Side-chain recognition between an antibody Fv and a UBA domain-containing protein

A tyrosine in a short loop between two helices was the landmark of this site on the target, a UBA domain-containing protein from Oceanospirillaceae. The sequence used may represent a single domain of that protein.

Target sequence: MDHNKLSTQLKQLLKQGYSKDEIRNLIIAPRAAVEQALCELQSQHNQQQQQARILRGQADFAISLRR

Starting antibody Fv: VH: EVQLVESGGGLVQPGGSLRLSCAASGFTFSEHYMNWVRQAPGKGLEWVGEIRNIWGGYTTHYAESVKGRFTISRDDSKNSLYLQMNSLKTEDTAVYYCARFVKDASKSPDEDLGKSPWGQGTTVTVSS VL: DIVMTQTPLSLSVTPGQPASISCKSSQSLLASEGATSLNWVLQKPGQSPQRLIYEASKRDSGVPDRFSGSGSGTDFTLKISRVEAEDVGVYYCMQILDLVTFGQGTKLEIK

This is the structural model for those sequences.
């Protein structure tokens, strides 16, 4: 199966409220490919969350300088 | 086991505010949409609103009857769901439930993945 | 918004007799993945609601086989083949396809 198609499909299911366990039950693909794609999606998400926290901290700091 | 425990209900005057909490356990809270449902005395179940999961950007949706007055939030690090209720009206008097509505419960009945219990609820009374 | 309409709203049944509750949705409840996003919920007197049926026809853990759900698209039915005293309460259909909507409820009483 094309890795990009699998990753896109899994992300859509996650956004629709399917848990990872539900996805493992629904998707007909090699388990290793599914687990790799879920792991990569989680890594991408964690990186995006870290960047959002950094940007929020920068905005809060800028606001605090307005005395 | 999957558990949902509501708290924070009480007696409040019209125009007042109240914050409800829901503690979740037994499942991966961050992967699920979460909902608030209420039931006025002697009445049926009424959906109040939802908050989507981390992948859905934590977006919220509300029943028209509470839109603009109620705010749903969640803290995935604490497995907790919240309902902030402002500008309360007497018609908001109800038992409030938090709920997880499972999208696919094809797993074995002995596994907690497919379970969708309701909590015992917390009572909100809005009265002069 | 998807509107859910239940009939009847009240049902009085002699023990041992069958009961049937109808639920109609304003839109098809068939998800793109092929599952039907219709649940049946029972609230017994003095208790919290509890799921009986999910995906229109699948019984939850511990639900007796005298309960059966059927239907597809917009028309759904909950049947109880032989009503027992413990079945008393209010039955709700609910959809989870697009947000969440409950039917009005059907109160089941023993005659």
């Amino acid at each position: 199966m094309d890795h990009n198609k699998l990753s896109t499909q899994l992300k859509q299911l996650l956004k629709q409220g399917y848990s990872k366990d539900e996805i493992r039950n629904l998707i007909i693909a090699p388990r290793a490919a599914v687990e790799q794609a879920l792991c990569e999606l989680q890594s991408q998400h964690n990186q995006q969350q870290q960047q959002a926290r950094i940007l929020r901290g920068q905005a809060d700091f800028a606001i605090s300088l307005r005395r | 086991e999957v558990q949902l425990v509501e708290s924070g209900g009480g007696l409040v005057q019209p125009g007042g505010s109240l914050r409800l909490s829901c503690a979740a356990s037994g499942f991966t809270f961050s992967e699920h949409y979460m909902n608030w449902v209420r039931q006025a005395p002697g009445k049926g179940l009424e959906w109040v609103g939802e908050i989507r999961n981390i992948w859905g950007g934590y977006t919220t949706h509300y029943a028209e009857s509470v839109k603009g007055r109620f705010t749903i939030s969640r803290d995935d690090s604490k497995n907790s769901l919240y309902l902030q209720m402002n500008s309360l009206k007497t018609e908001d008097t109800a038992v409030y439930y938090c709920a997880r509505f499972v999208k696919d419960a094809s797993k074995s009945p002995d596994e907690d993945l497919g379970k969708s219990p309701w909590g015992q609820g917390t009572t909100v009374t809005v009265s002069s | 918004d998807i509107v859910m309409t239940q009939t009847p709203l009240s049902l009085s049944v002699t023990p041992g007799q069958p009961a049937s509750i109808s639920c109609k949705s304003s839109q098809s409840l068939l998800a793109s993945e092929g599952a039907t996003s219709l649940n049946w919920v029972l609230q017994k007197p003095g208790q919290s609601p509890q799921r009986l049926i999910y995906e229109a026809s699948k019984r939850d853990s511990g639900v007796p086989d005298r309960f059966s759900g059927s239907g597809s698209g917009t028309d759904f039915t909950l049947k109880i083949s032989r009503v027992e005293a413990e079945d008393v309460g209010v039955y709700y259909c609910m959809q989870i396809l697009d947000l969440v909507t409950f039917g009005q409820g059907t109160k089941l009483e023993i005659k």

Every structure and every effect on binding described here came from computation, and none was measured. Residues are numbered sequentially along each chain, not by an antibody scheme, and those of the binder are marked VH or VL. Each variant was built on and compared with the reference, meaning the best design up to that point.

For the VH Trp55Phe variant, in CDR-H2, the predicted strength of binding shrank. The tryptophan had lain against target Leu14 and Lys15 on one helical stretch and Leu41, Gln42 and His45 on another. The variant could not be placed reliably, so its contacts were unknown, but a smaller ring would plausibly span that surface less well. The starting design remained the reference.

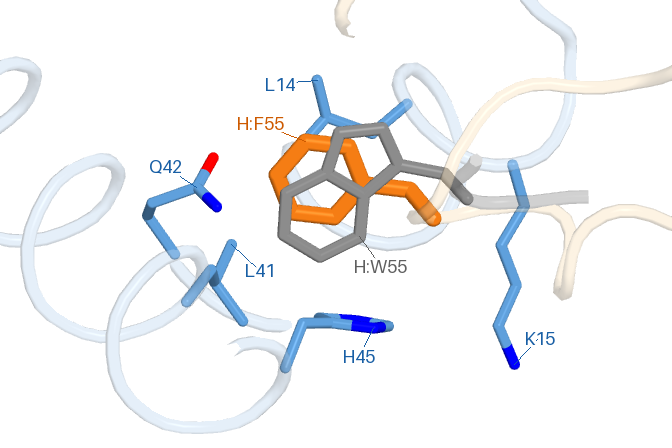
VH Trp55Phe, with the old side chain in gray, the new one in orange, and target Leu14, Lys15, Leu41, Gln42 and His45 in blue. Here and below, any dashes link polar atoms that lie close in one sampled model; the text counts only contacts that most of the models share.

The VH Ile54Asp variant's modelled grip on the target was far tighter than before. Isoleucine at this CDR-H2 position had simply rested against target His45, whereas aspartate kept the contact and added a hydrogen bond. A carboxylate is a natural partner for an imidazole ring, and the pairing apparently outweighed two losses elsewhere: the hydrogen bond from VH Asn53 to the backbone of target Leu14, and the packing of VH Asp104 against target Glu22. This variant became the reference.

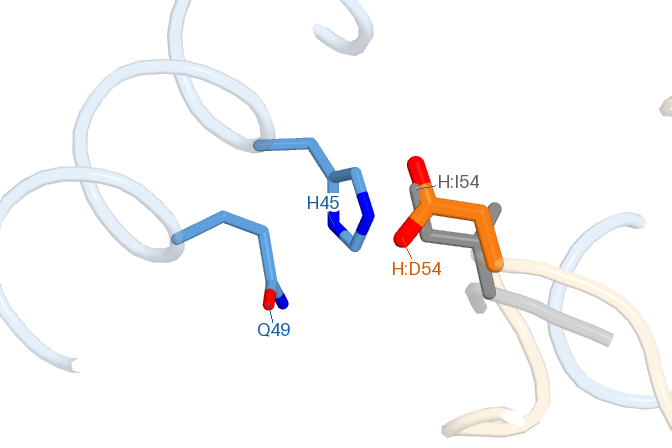
VH Ile54Asp beside target His45 and Gln49.

The computed affinity of the VH Glu31Lys variant came out far behind that of the reference. This CDR-H1 glutamate had lain against target Ser19 and Lys20 and hydrogen-bonded to the Lys20 backbone. No trustworthy pose emerged for the variant, but a lysine side chain cannot accept such a bond and might be repelled by the target's lysine. Glutamate was retained.

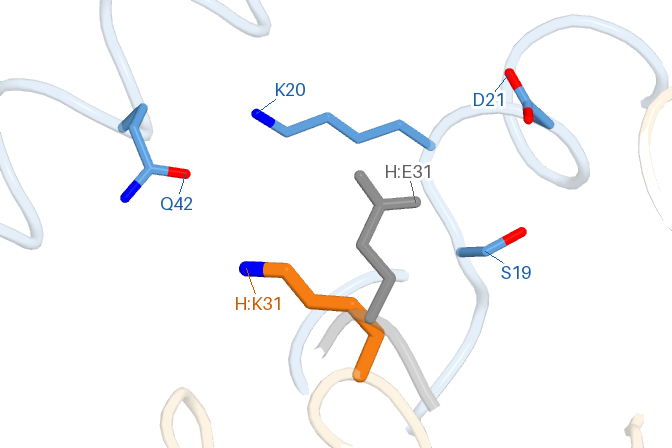
VH Glu31Lys with target Ser19, Lys20, Asp21 and Gln42.

The effect of VL Ala35Ile on predicted binding was an improvement. Alanine at this CDR-L1 position had made no lasting contact, while isoleucine reached target Tyr18 and Leu26. The larger aliphatic group probably helped by covering the hydrophobic patch they form, and VH Asp104 also regained its packing against target Glu22. The substitution was carried forward.

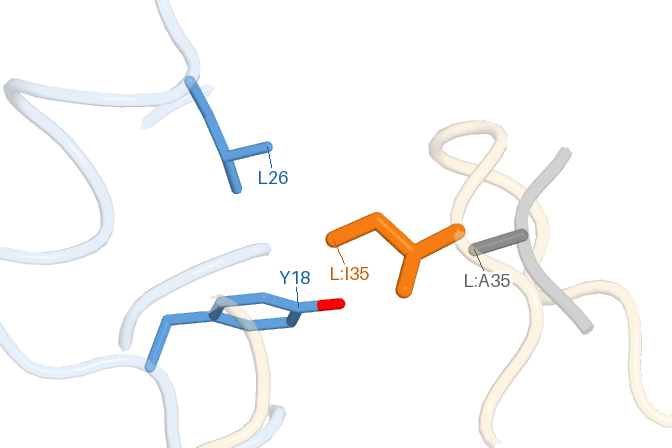
VL Ala35Ile beside target Tyr18 and Leu26.

With VH Glu31Asp, computed binding stayed about where it was. The shorter acid preserved the contact with target Ser19 and the hydrogen bond to the Lys20 backbone, and it exchanged packing against Lys20 for a salt bridge. Either carboxylate seemed to suit this helix end, and the reference kept its glutamate.

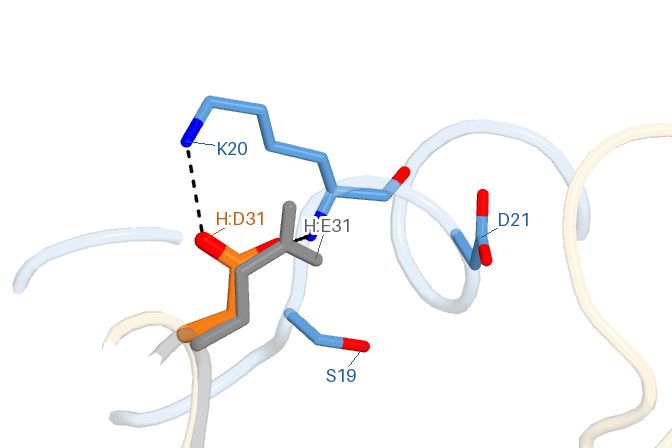
VH Glu31Asp with target Ser19, Lys20 and Asp21.

For the VH Leu113Arg variant, in CDR-H3, the predicted strength of binding persisted. Leucine had leaned on target Asp21 and Glu22, and arginine, despite its complementary charge, formed no stable contact with the target. The leucine's packing against these acidic residues was therefore probably worth little. The reference was unchanged.

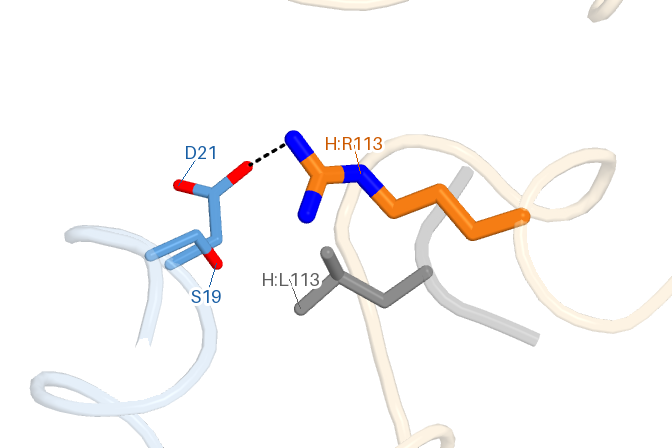
VH Leu113Arg near target Ser19 and Asp21, with the old binder superimposed on the new pose.

The VL Glu33Val variant's modelled grip was tighter than before. In CDR-L1, glutamate had touched target Leu13 and Tyr18 and hydrogen-bonded to the tyrosine. Valine gave up that bond but kept both contacts and added Leu26, suggesting that this largely nonpolar patch preferred a hydrocarbon to a charge. Meanwhile VH Asp104 gained a hydrogen bond to target Asn25 and again lost its packing against Glu22. This variant became the reference.

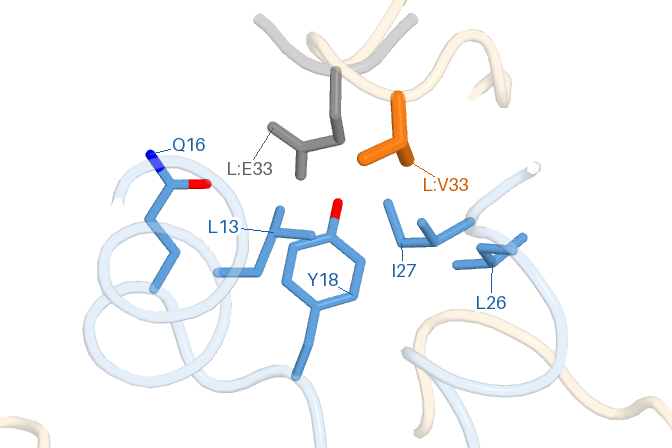
VL Glu33Val among target Leu13, Gln16, Tyr18, Leu26 and Ile27.

The predicted affinity of the VH Trp55Gln variant came out far behind. In the reference, the indole covered target Leu14, Lys15, Leu41 and His45, of which glutamine retained only His45. A slender polar side chain was presumably a poor cover for two leucines and the aliphatic stem of a lysine. Tryptophan stayed.

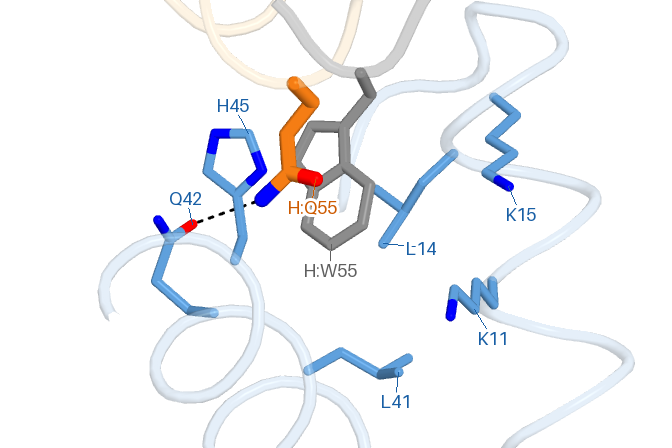
VH Trp55Gln with target Lys11, Leu14, Lys15, Leu41, Gln42 and His45.

The effect of VH Asn53Leu on computed binding was a large reduction. This CDR-H2 asparagine only grazed target Leu14 in the reference, and the variant's pose was uncertain, so the contacts did not explain the loss. Asparagine often stabilizes turns and may have shaped the loop that presented VH Asp54 and VH Trp55. It was retained.

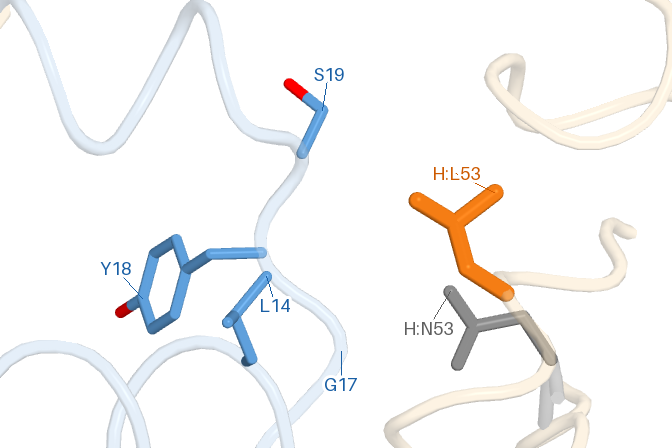
VH Asn53Leu near target Leu14, Gly17, Tyr18 and Ser19.

With VH Trp55Tyr, predicted binding went down sharply. Tyrosine still met target Leu14 and His45 but no longer packed against Lys15 or Leu41. Two new hydrogen bonds, one from its hydroxyl to the Leu41 backbone and one between the VH Lys107 backbone and target Asn25, did not compensate. Taken with the phenylalanine and glutamine variants, this suggested that the breadth of the indole mattered more than aromatic character or hydrogen bonding alone. The reference stood.

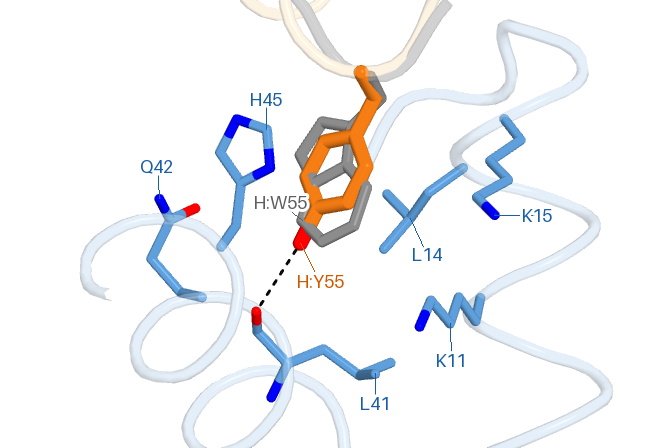
VH Trp55Tyr with target Lys11, Leu14, Lys15, Leu41, Gln42 and His45.

For the VL Ser37Leu variant, the modelled strength of binding held roughly steady. This CDR-L1 serine had no persistent contact, and leucine merely brushed target Tyr18. The position probably lay too far toward the rim for added hydrophobic bulk to count, and serine was kept.

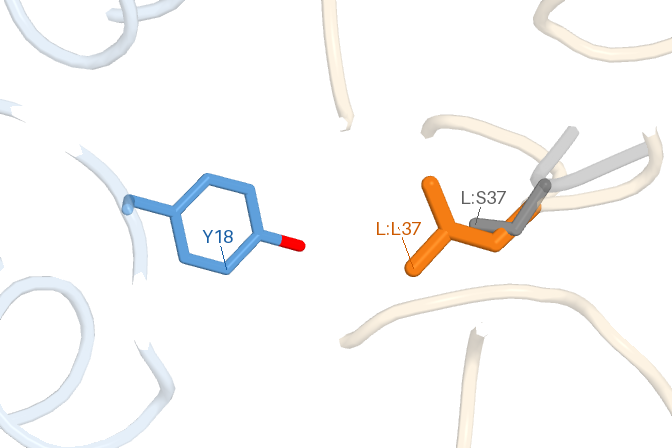
VL Ser37Leu near target Tyr18.

The VH Asp110Lys variant's predicted grip was neither appreciably tighter nor looser than before. The CDR-H3 aspartate had formed a salt bridge with target Arg24 while lying close to the like charge of Asp21. Lysine lost both interactions and instead sat near the like charge of Arg24. With opposite charges side by side on the target, neither sign appeared to have a clear advantage, and the substitution was not adopted.

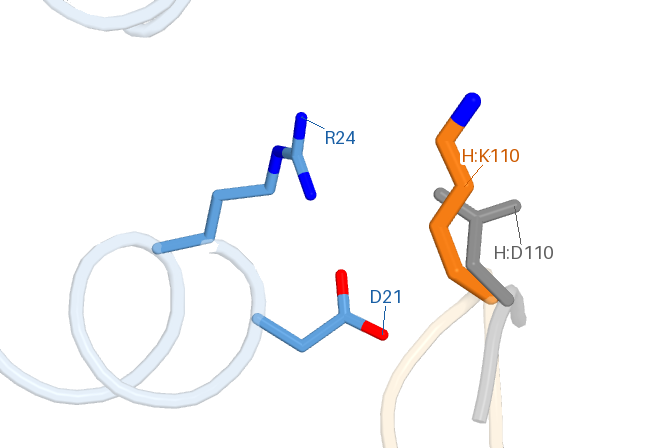
VH Asp110Lys with target Asp21 and Arg24.

The computed affinity of the VH Lys103Pro variant fell far behind that of the reference. This CDR-H3 lysine had lain along target Gly17 and Tyr18, with its backbone hydrogen-bonded to Glu22. Proline, which has no amide hydrogen to donate, kept only the Tyr18 contact. VH Asp104 also lost its hydrogen bonds to target Glu22 and Asn25, as did VH Tyr33 to the backbone of target Gly17, so the rigid ring probably disturbed a wider network. Lysine remained.

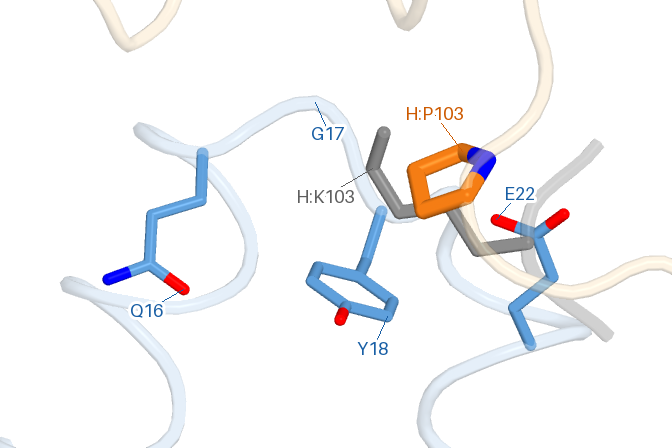
VH Lys103Pro beside target Gln16, Gly17, Tyr18 and Glu22.

The effect of VH Glu31Trp on predicted binding was a large reduction. The variant gave no dependable pose to compare with the glutamate's contacts at target Ser19 and Lys20. Since aspartate was tolerated and lysine was not, loss of the carboxylate was the likeliest common cause, perhaps compounded here by bulk. The reference was unchanged.

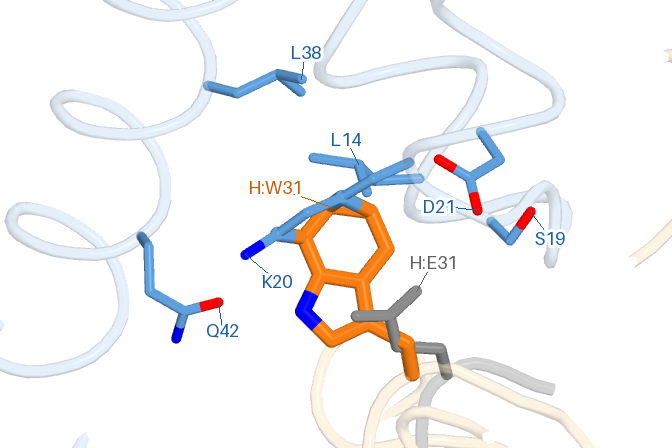
VH Glu31Trp with target Leu14, Ser19, Lys20, Asp21, Leu38 and Gln42.

With VH Asp104Gln, in CDR-H3, modelled binding went down. Glutamine preserved the hydrogen bond from its own backbone to target Glu22 and the packing against Leu26, but the bond to Asn25 disappeared, and VL Ile35 lost contact with target Leu26. The longer, neutral side chain may have fitted less well where the two antibody chains converged on that leucine. Aspartate was retained.

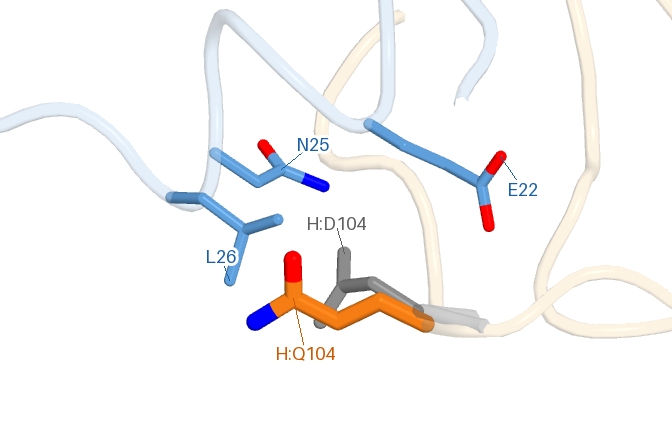
VH Asp104Gln beside target Glu22, Asn25 and Leu26.

The highest-ranked design of the series combined VH Ile54Asp with VL Glu33Val/Ala35Ile. It was predicted to bind far better than the starting Fv, and its interface was modelled with confidence.

Final antibody Fv: VH: EVQLVESGGGLVQPGGSLRLSCAASGFTFSEHYMNWVRQAPGKGLEWVGEIRNDWGGYTTHYAESVKGRFTISRDDSKNSLYLQMNSLKTEDTAVYYCARFVKDASKSPDEDLGKSPWGQGTTVTVSS VL: DIVMTQTPLSLSVTPGQPASISCKSSQSLLASVGITSLNWVLQKPGQSPQRLIYEASKRDSGVPDRFSGSGSGTDFTLKISRVEAEDVGVYYCMQILDLVTFGQGTKLEIK

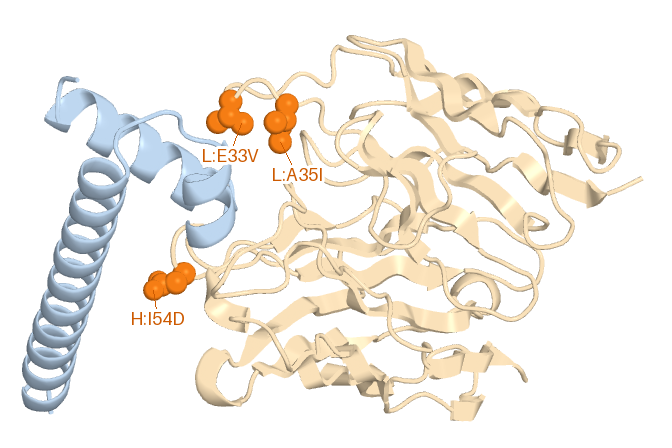
The whole final complex, with the target in pale blue, the binder in pale orange, and the side chains that differ from the start as orange spheres.

Against this target, the predictions favored a broad indole at VH 55, spanning target Leu14, Lys15, Leu41 and His45, with an aspartate at VH 54 to hydrogen-bond to the histidine. They favored a carboxylate of either length at VH 31 for target Ser19 and Lys20, and branched aliphatic side chains at VL 33 and VL 35 for the patch formed by target Leu13, Tyr18 and Leu26. In CDR-H3 they favored backbone amides at VH 103 and VH 104 free to engage target Glu22, with aspartate at the latter reaching Asn25. VH 110, VH 113 and VL 37 were indifferent to the one substitution tried at each. The changes to avoid, on the computed evidence, were a smaller side chain at VH 55, a basic or bulky aromatic one at VH 31, leucine in place of VH Asn53, proline at VH 103 and glutamine at VH 104.